# A nanobody against Immunity protein 51

A greasy leucine stands out in an acidic loop of Immunity protein 51 from Pseudomonas, the target of this nanobody. Every structure and outcome here is a computed prediction, with no affinity measurement behind it.

Target: MFLEITGFLADDSEDSSIKFELDVQPEFEKAVMDILGWENLAAECDGELLLTDEQVRKISSAINEQLPMTLDMFIGVRG

Starting nanobody: QVQLVESGGGLVQPGRSLRLSCAASGYKLRKLDSAWYRQAPGKQRELVASIYRGGSISYADSVKGRFTISRDNGKNTVYLQMNSLKPEDTAVYYCNVNRGIYWGQGTQVTVSS

Predicted complex (target, then binder):
């Protein structure tokens, strides 16, 4: 199981395709889990979370990646 | 930002029904996970029912067959239909949207003769 970040166009867009995709590397997983307040991956494997702008900024800094702020960014558990 | 307005709580006799509503603004609920939680005095908040963005639904065992969660995407509202109410269902009911990020203020449901 691992964390995946995905980006989509706005909630009223007819285009539902993924516009951004990133697997959170194992070395950053703990930091991202702490930002989300998640204790284990299995507890969060149902559904997906729409990240707030604050969460996107914190995660971007924690994983040292430029996450697009113009997309609706989700995080979920895969695998 | 998502704002949630809950309604439909009240005092009813055992065996009766109530319908809770949670109207959302700021984002389309069809794109988010929604849930109802409840908290009785002196107890932990517990999950009652979930409806996921893909439309799948789950229920706590204590309410299966009596409660129905649904979503009206046109009204951007999630509902909890509560039938065959028991005194044990007495609690403050909370609407939750986006996996713990947005919460309503809660609506009291009291089931007493």

Numbering is sequential along each chain, without an antibody scheme. Mutations are always in the nanobody, and the residues they touch are the target's. Each mutant is built on and compared with the baseline, the best design so far.

## 1. Arg53His

Problem: Arg53 in CDR2 rests against target Phe74. Does Arg53His damage the interface?

Solution: No, predicted binding holds, and the baseline stays. Histidine lies against Gly47 and Glu48 instead, while binder Lys31 loses a hydrogen bond to the target's Asp11 backbone. The Phe74 contact seems replaceable.

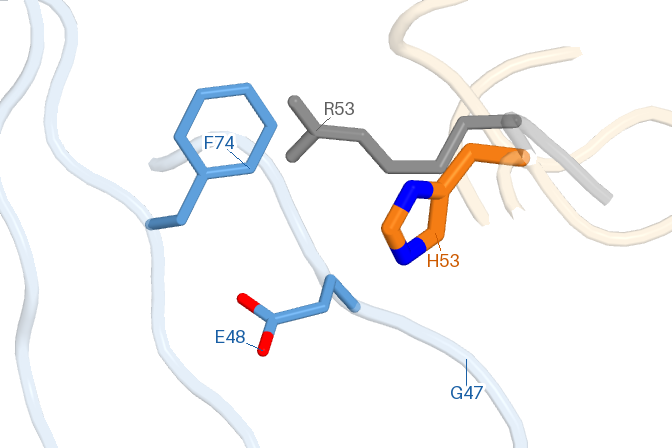
Arg53His near target Gly47, Glu48 and Phe74, with the old side chain gray, the new one orange and target residues blue. The close-ups each come from a single predicted structure, whose polar contacts are dashed; some don't hold up in repeat predictions, and the text doesn't count them.

## 2. Lys28Asn and Asp33Arg

Problem: In CDR1, Lys28 grazes target Asp11 and Asp12, while Asp33 touches Gly47 and hydrogen-bonds to the Glu48 backbone. Is the Lys28Asn, Asp33Arg mutant a weaker or stronger partner?

Solution: Much weaker, by prediction, and no reliable complex emerges. Arginine may be too bulky for aspartate's place against the backbone, but the two mutations cannot be judged separately.

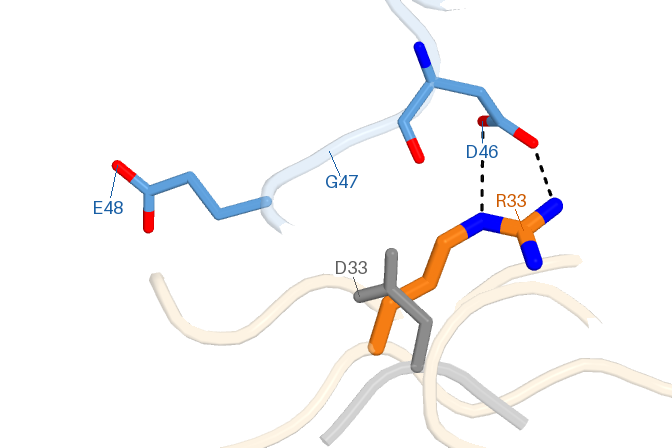
Asp33Arg near target Asp46, Gly47 and Glu48.

## 3. Asn98Thr

Problem: Asn98 in CDR3 touches target Leu50 and hydrogen-bonds to its backbone. True or false: with Asn98Thr, the nanobody binds less well.

Solution: True, predicted binding falls sharply and the pose becomes uncertain. Threonine is polar too, but its shorter, branched side chain probably cannot reproduce the amide's hydrogen bond.

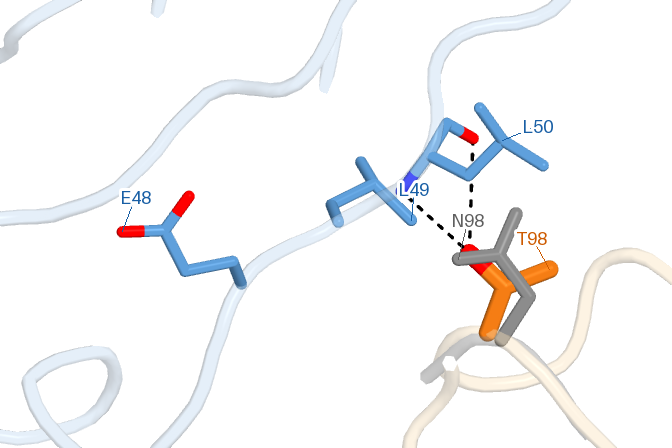
Asn98Thr near target Glu48, Leu49 and Leu50.

## 4. Gly54Tyr and Arg99His

Problem: Gly54 in CDR2 has no lasting contact. Arg99 in CDR3 forms a salt bridge with target Glu44, hydrogen-bonds to the Asp46 backbone and lies along Gly47, Glu48 and Leu49. Do Gly54Tyr and Arg99His leave the target more firmly bound?

Solution: Yes, more firmly in the model, and this becomes the baseline. His99 gives up the salt bridge, touches Gly47 and Leu49, and hydrogen-bonds to the Glu48 backbone. Tyr54 brushes Phe8 and Glu48, and binder Leu32 reaches target Phe74. A closer fit may outweigh the lost charge pair, though either mutation could be responsible.

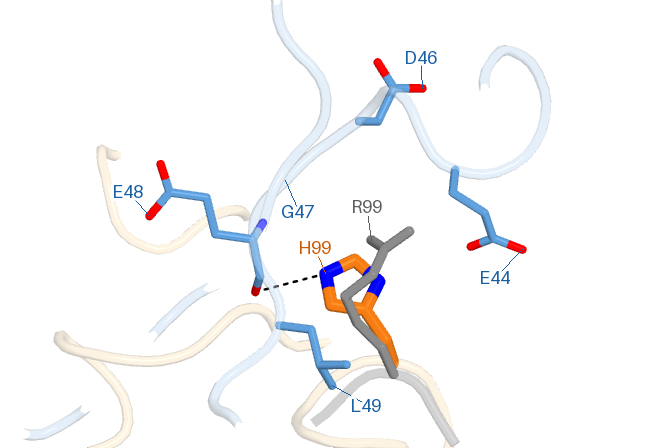
Arg99His near target Glu44 and Asp46 through Leu49.

## 5. Lys31Asn

Problem: Lys31 in CDR1 now hydrogen-bonds to the backbone of target Ala10 and Asp11 and leans on Asp11. Does Lys31Asn make a weaker binder?

Solution: No, predicted binding is about unchanged, so the baseline stays. Asparagine keeps only the Asp11 backbone bond, and binder Leu32 leaves target Phe74. A neutral hydrogen-bond donor apparently does as well as lysine.

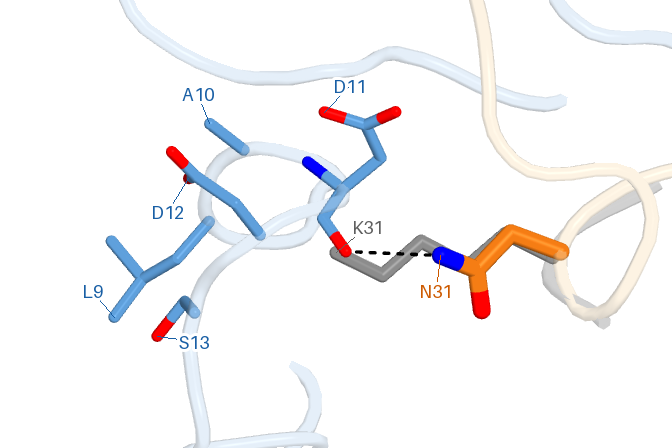
Lys31Asn near target Leu9 through Ser13.

## 6. Lys31Arg

Problem: The same lysine sits against target Ala10 and Asp11. Does Lys31Arg help or harm binding?

Solution: It is predicted to help, and becomes the baseline. Arginine hydrogen-bonds to the Leu9 and Ala10 backbone, still touches Asp11 and adds a salt bridge with Asp72, although binder Leu32 loses target Phe74. Its broad guanidinium group probably serves several acceptors at once.

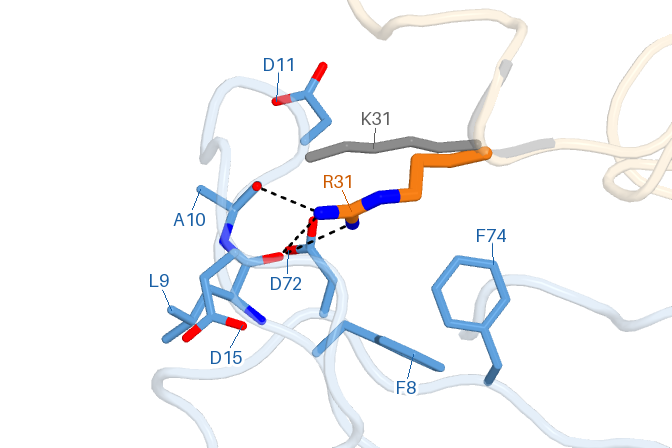
Lys31Arg near target Phe8 through Asp11, Asp15, Asp72 and Phe74.

## 7. Tyr52Gln and Arg53Ile

Problem: In CDR2, Tyr52 covers target Asp46 and Gly47, while Arg53 now touches Phe8 and Phe74 and forms a salt bridge with Glu48. Do Tyr52Gln and Arg53Ile damage the interface?

Solution: Yes, predicted binding suffers badly. Gln52 keeps only Asp46, and Ile53 merely touches Glu48. Binder Arg31 gains target Phe74, while binder Lys28 loses target Asp12. Glycine leaves backbone exposed for a flat ring to cover, so losing tyrosine is a plausible cause, but this pair cannot establish it.

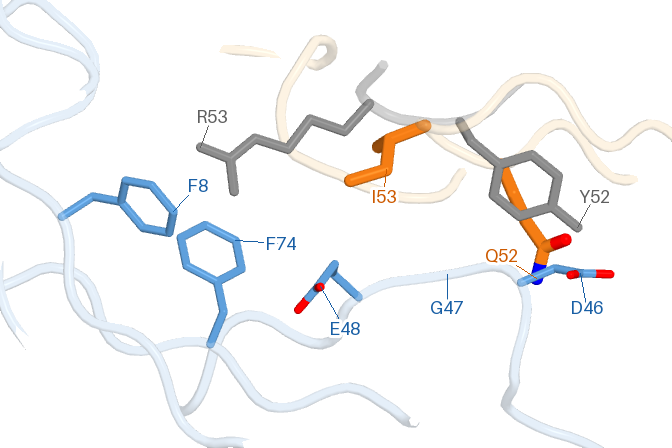
Tyr52Gln and Arg53Ile near target Phe8, Asp46, Gly47, Glu48 and Phe74.

## 8. Tyr27Phe

Problem: Tyr27 in CDR1 touches target Asp11, Leu50 and Asp72, and hydrogen-bonds to Asp72. Is the Tyr27Phe mutant a weaker or stronger partner?

Solution: Weaker, the model suggests. Phenylalanine holds no lasting contact, and its neighbors rearrange: binder Arg30 and Arg31 form salt bridges with target Asp11, while binder Lys28 loses its hold on target Asp11 and Asp12. The hydroxyl's bond to Asp72 probably keeps the ring seated.

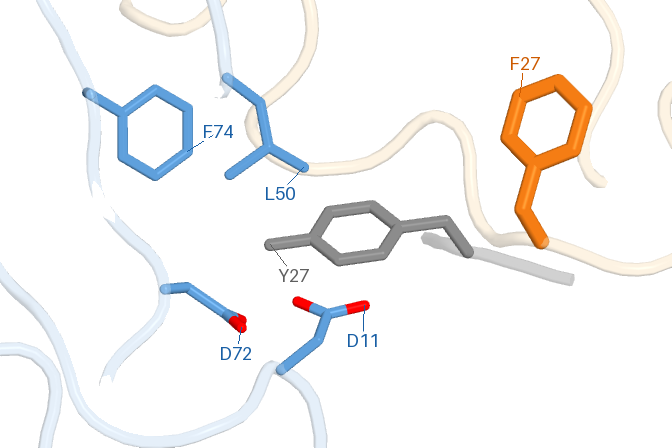
Tyr27Phe near target Asp11, Leu50, Asp72 and Phe74.

## 9. Tyr27Arg

Problem: Tyr27 spans target Asp11, Leu50 and Asp72. True or false: with Tyr27Arg, the nanobody binds less well.

Solution: False, predicted binding is about equal, and tyrosine stays. Arginine touches Leu50 and forms a salt bridge with Asp72. Binder Leu32 regains target Phe74, and binder Arg31 loses its bond to target Ala10. A polar tip that reaches Asp72 seems to matter more than a ring.

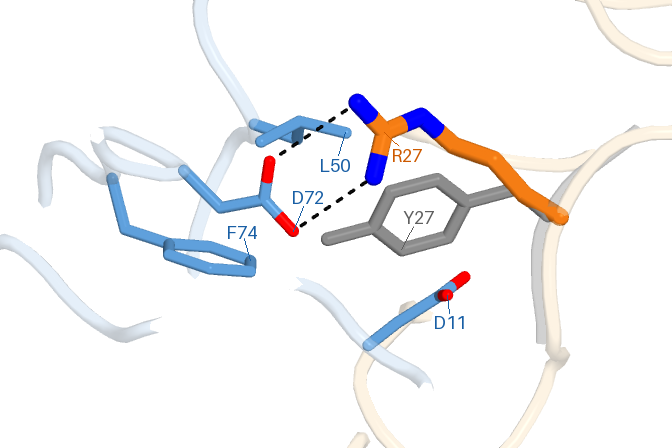
Tyr27Arg near target Asp11, Leu50, Asp72 and Phe74.

## 10. Leu32Pro

Problem: Leu32 in CDR1 nestles against target Leu50. Does Leu32Pro leave the target more firmly bound?

Solution: No, far less firmly by prediction, with no dependable pose. Proline lacks leucine's reach and restricts the backbone, so it may both lose the contact and distort the loop.

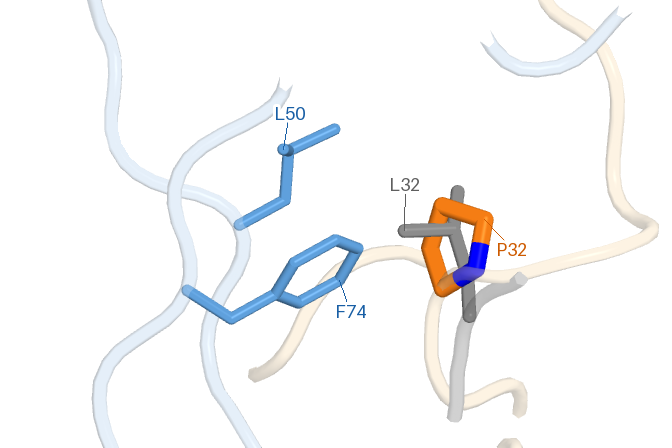
Leu32Pro near target Leu50 and Phe74.

## 11. Leu32Glu

Problem: Leu32 makes a hydrophobic contact with target Leu50. Does Leu32Glu make a weaker binder?

Solution: Yes, much weaker in the prediction, which finds no convincing complex. Glutamate has the length, but its charge probably suits neither Leu50 nor the acidic surroundings.

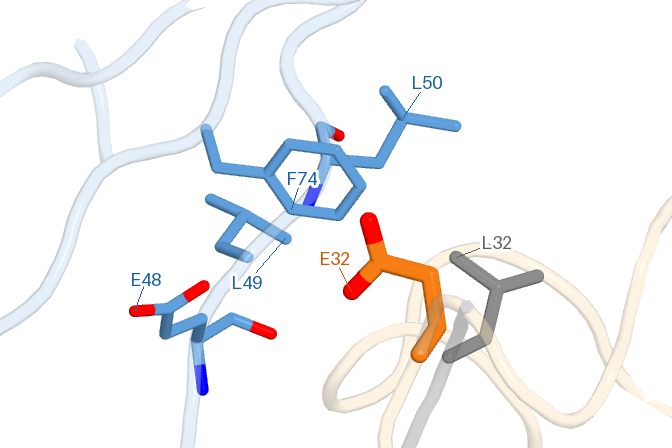
Leu32Glu laid onto the baseline pose, near target Glu48, Leu49, Leu50 and Phe74.

## 12. Leu32Gly

Problem: Leu32's side chain meets target Leu50. Does Leu32Gly help or harm binding?

Solution: It is predicted to harm it greatly, leaving the pose unresolved. Glycine removes the side chain and loosens the loop. Together, the three replacements suggest a need for hydrophobic bulk.

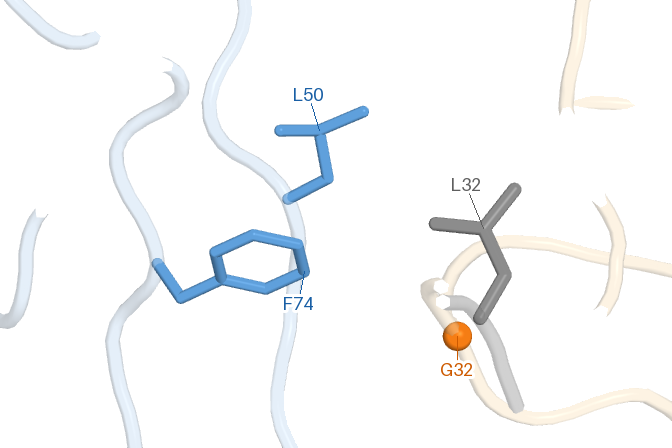
Leu32Gly laid onto the baseline pose, near target Leu50 and Phe74.

## 13. Arg53Ala

Problem: Arg53 touches target Phe8 and Phe74 and pairs with Glu48. Does Arg53Ala damage the interface?

Solution: No, computed binding holds, and the baseline stays. Alanine has no persistent contact, so arginine's interactions apparently add little. This strengthens the suspicion against Tyr52Gln in mutant 7, although isoleucine could bring its own problem.

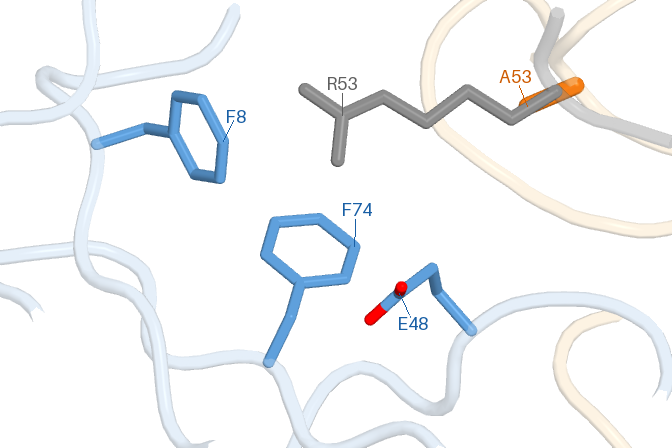
Arg53Ala near target Phe8, Glu48 and Phe74.

## 14. Arg53Lys

Problem: Arg53 lies against target Phe8, Glu48 and Phe74. Is the Arg53Lys mutant a weaker or stronger partner?

Solution: Neither, by prediction, so arginine stays. Lysine keeps the Glu48 salt bridge but leaves both rings. Binder Arg30 bonds to the target's Ser13 backbone, binder Leu32 touches target Phe74, and binder Arg31 loses its salt bridge with target Asp72. Position 53 again seems permissive.

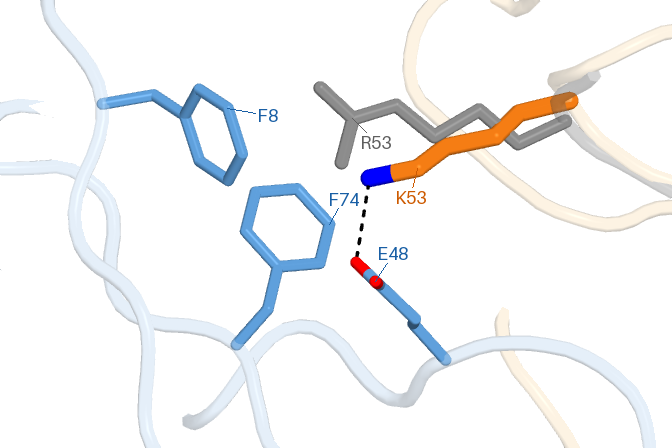
Arg53Lys near target Phe8, Glu48 and Phe74.

## 15. Arg31Thr

Problem: Arg31 bonds to the backbone of target Leu9 and Ala10, touches Asp11 and pairs with Asp72. True or false: with Arg31Thr, the nanobody binds less well.

Solution: True, predicted binding drops steeply, and no trustworthy pose remains. Lost charge alone is an unlikely cause, since asparagine matches lysine here. Short, branched threonine may fail to reach the target's backbone.

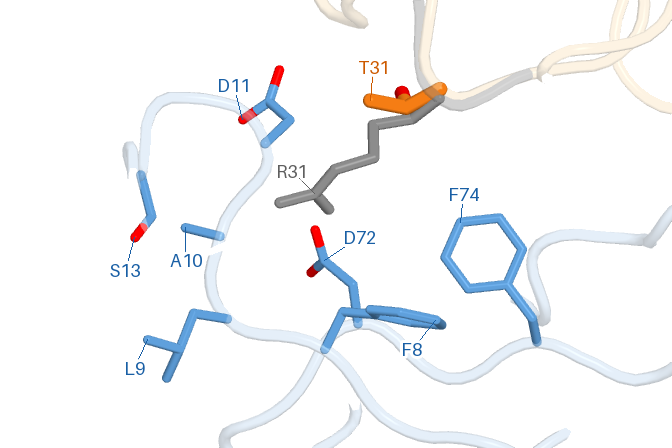
Arg31Thr laid onto the baseline pose, near target Phe8 through Asp11, Ser13, Asp72 and Phe74.

## 16. Ile101Gln

Problem: Ile101 in CDR3 only skims target Leu49 and Gln55. Does Ile101Gln leave the target more firmly bound?

Solution: Yes, more firmly in the model, and it becomes the baseline. Glutamine lightly touches Leu50 and Thr52. A polar side chain may suit this rim, but such faint contacts do not explain the gain.

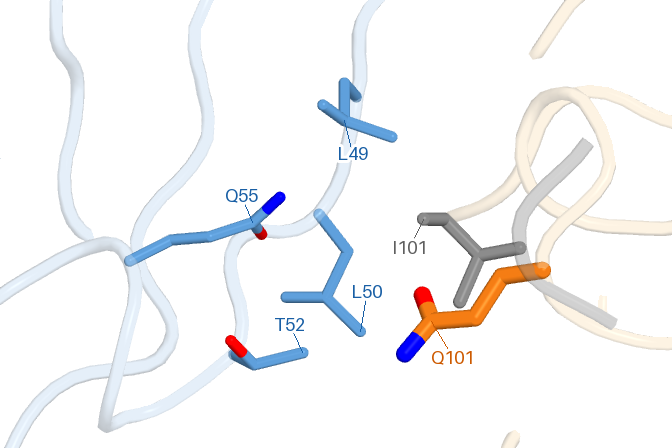
Ile101Gln near target Leu49, Leu50, Thr52 and Gln55.

## What the target wants

The best design carries Lys31Arg, Gly54Tyr, Arg99His and Ile101Gln. It has a confidently modelled interface and is predicted to bind far better than the start.

Final nanobody: QVQLVESGGGLVQPGRSLRLSCAASGYKLRRLDSAWYRQAPGKQRELVASIYRYGSISYADSVKGRFTISRDNGKNTVYLQMNSLKPEDTAVYYCNVNHGQYWGQGTQVTVSS

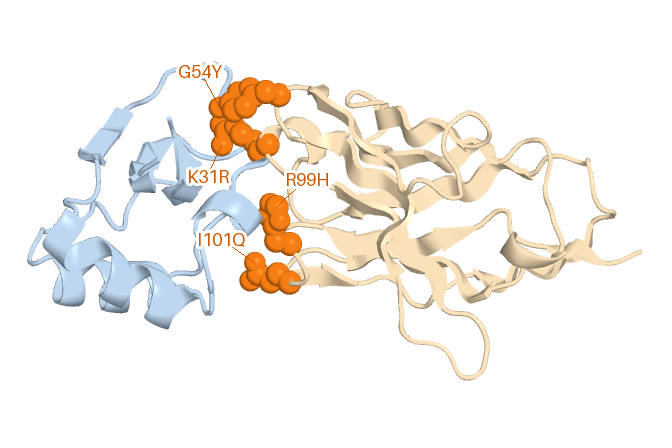
The final complex, with the target pale blue, the nanobody pale orange and side chains that differ from the start as orange spheres.

The predictions favor an interface built around target Leu50, with hydrophobic leucine at binder position 32 and asparagine at 98 bonding to the target's backbone. The acidic patch around target Asp11 and Asp72 favors long hydrogen-bond donors: tyrosine or arginine at binder position 27, and arginine at 31.

Binder Asp33 and Tyr52, against target Gly47, look worth keeping, and His99 with Tyr54 looks beneficial, though all four are tested only in paired mutations. Glutamine is favored over isoleucine at 101, while 53 accepts histidine, alanine or lysine.

The predictions argue against proline, glutamate or glycine at 32, threonine at 31 or 98, and a ring without its hydroxyl at 27.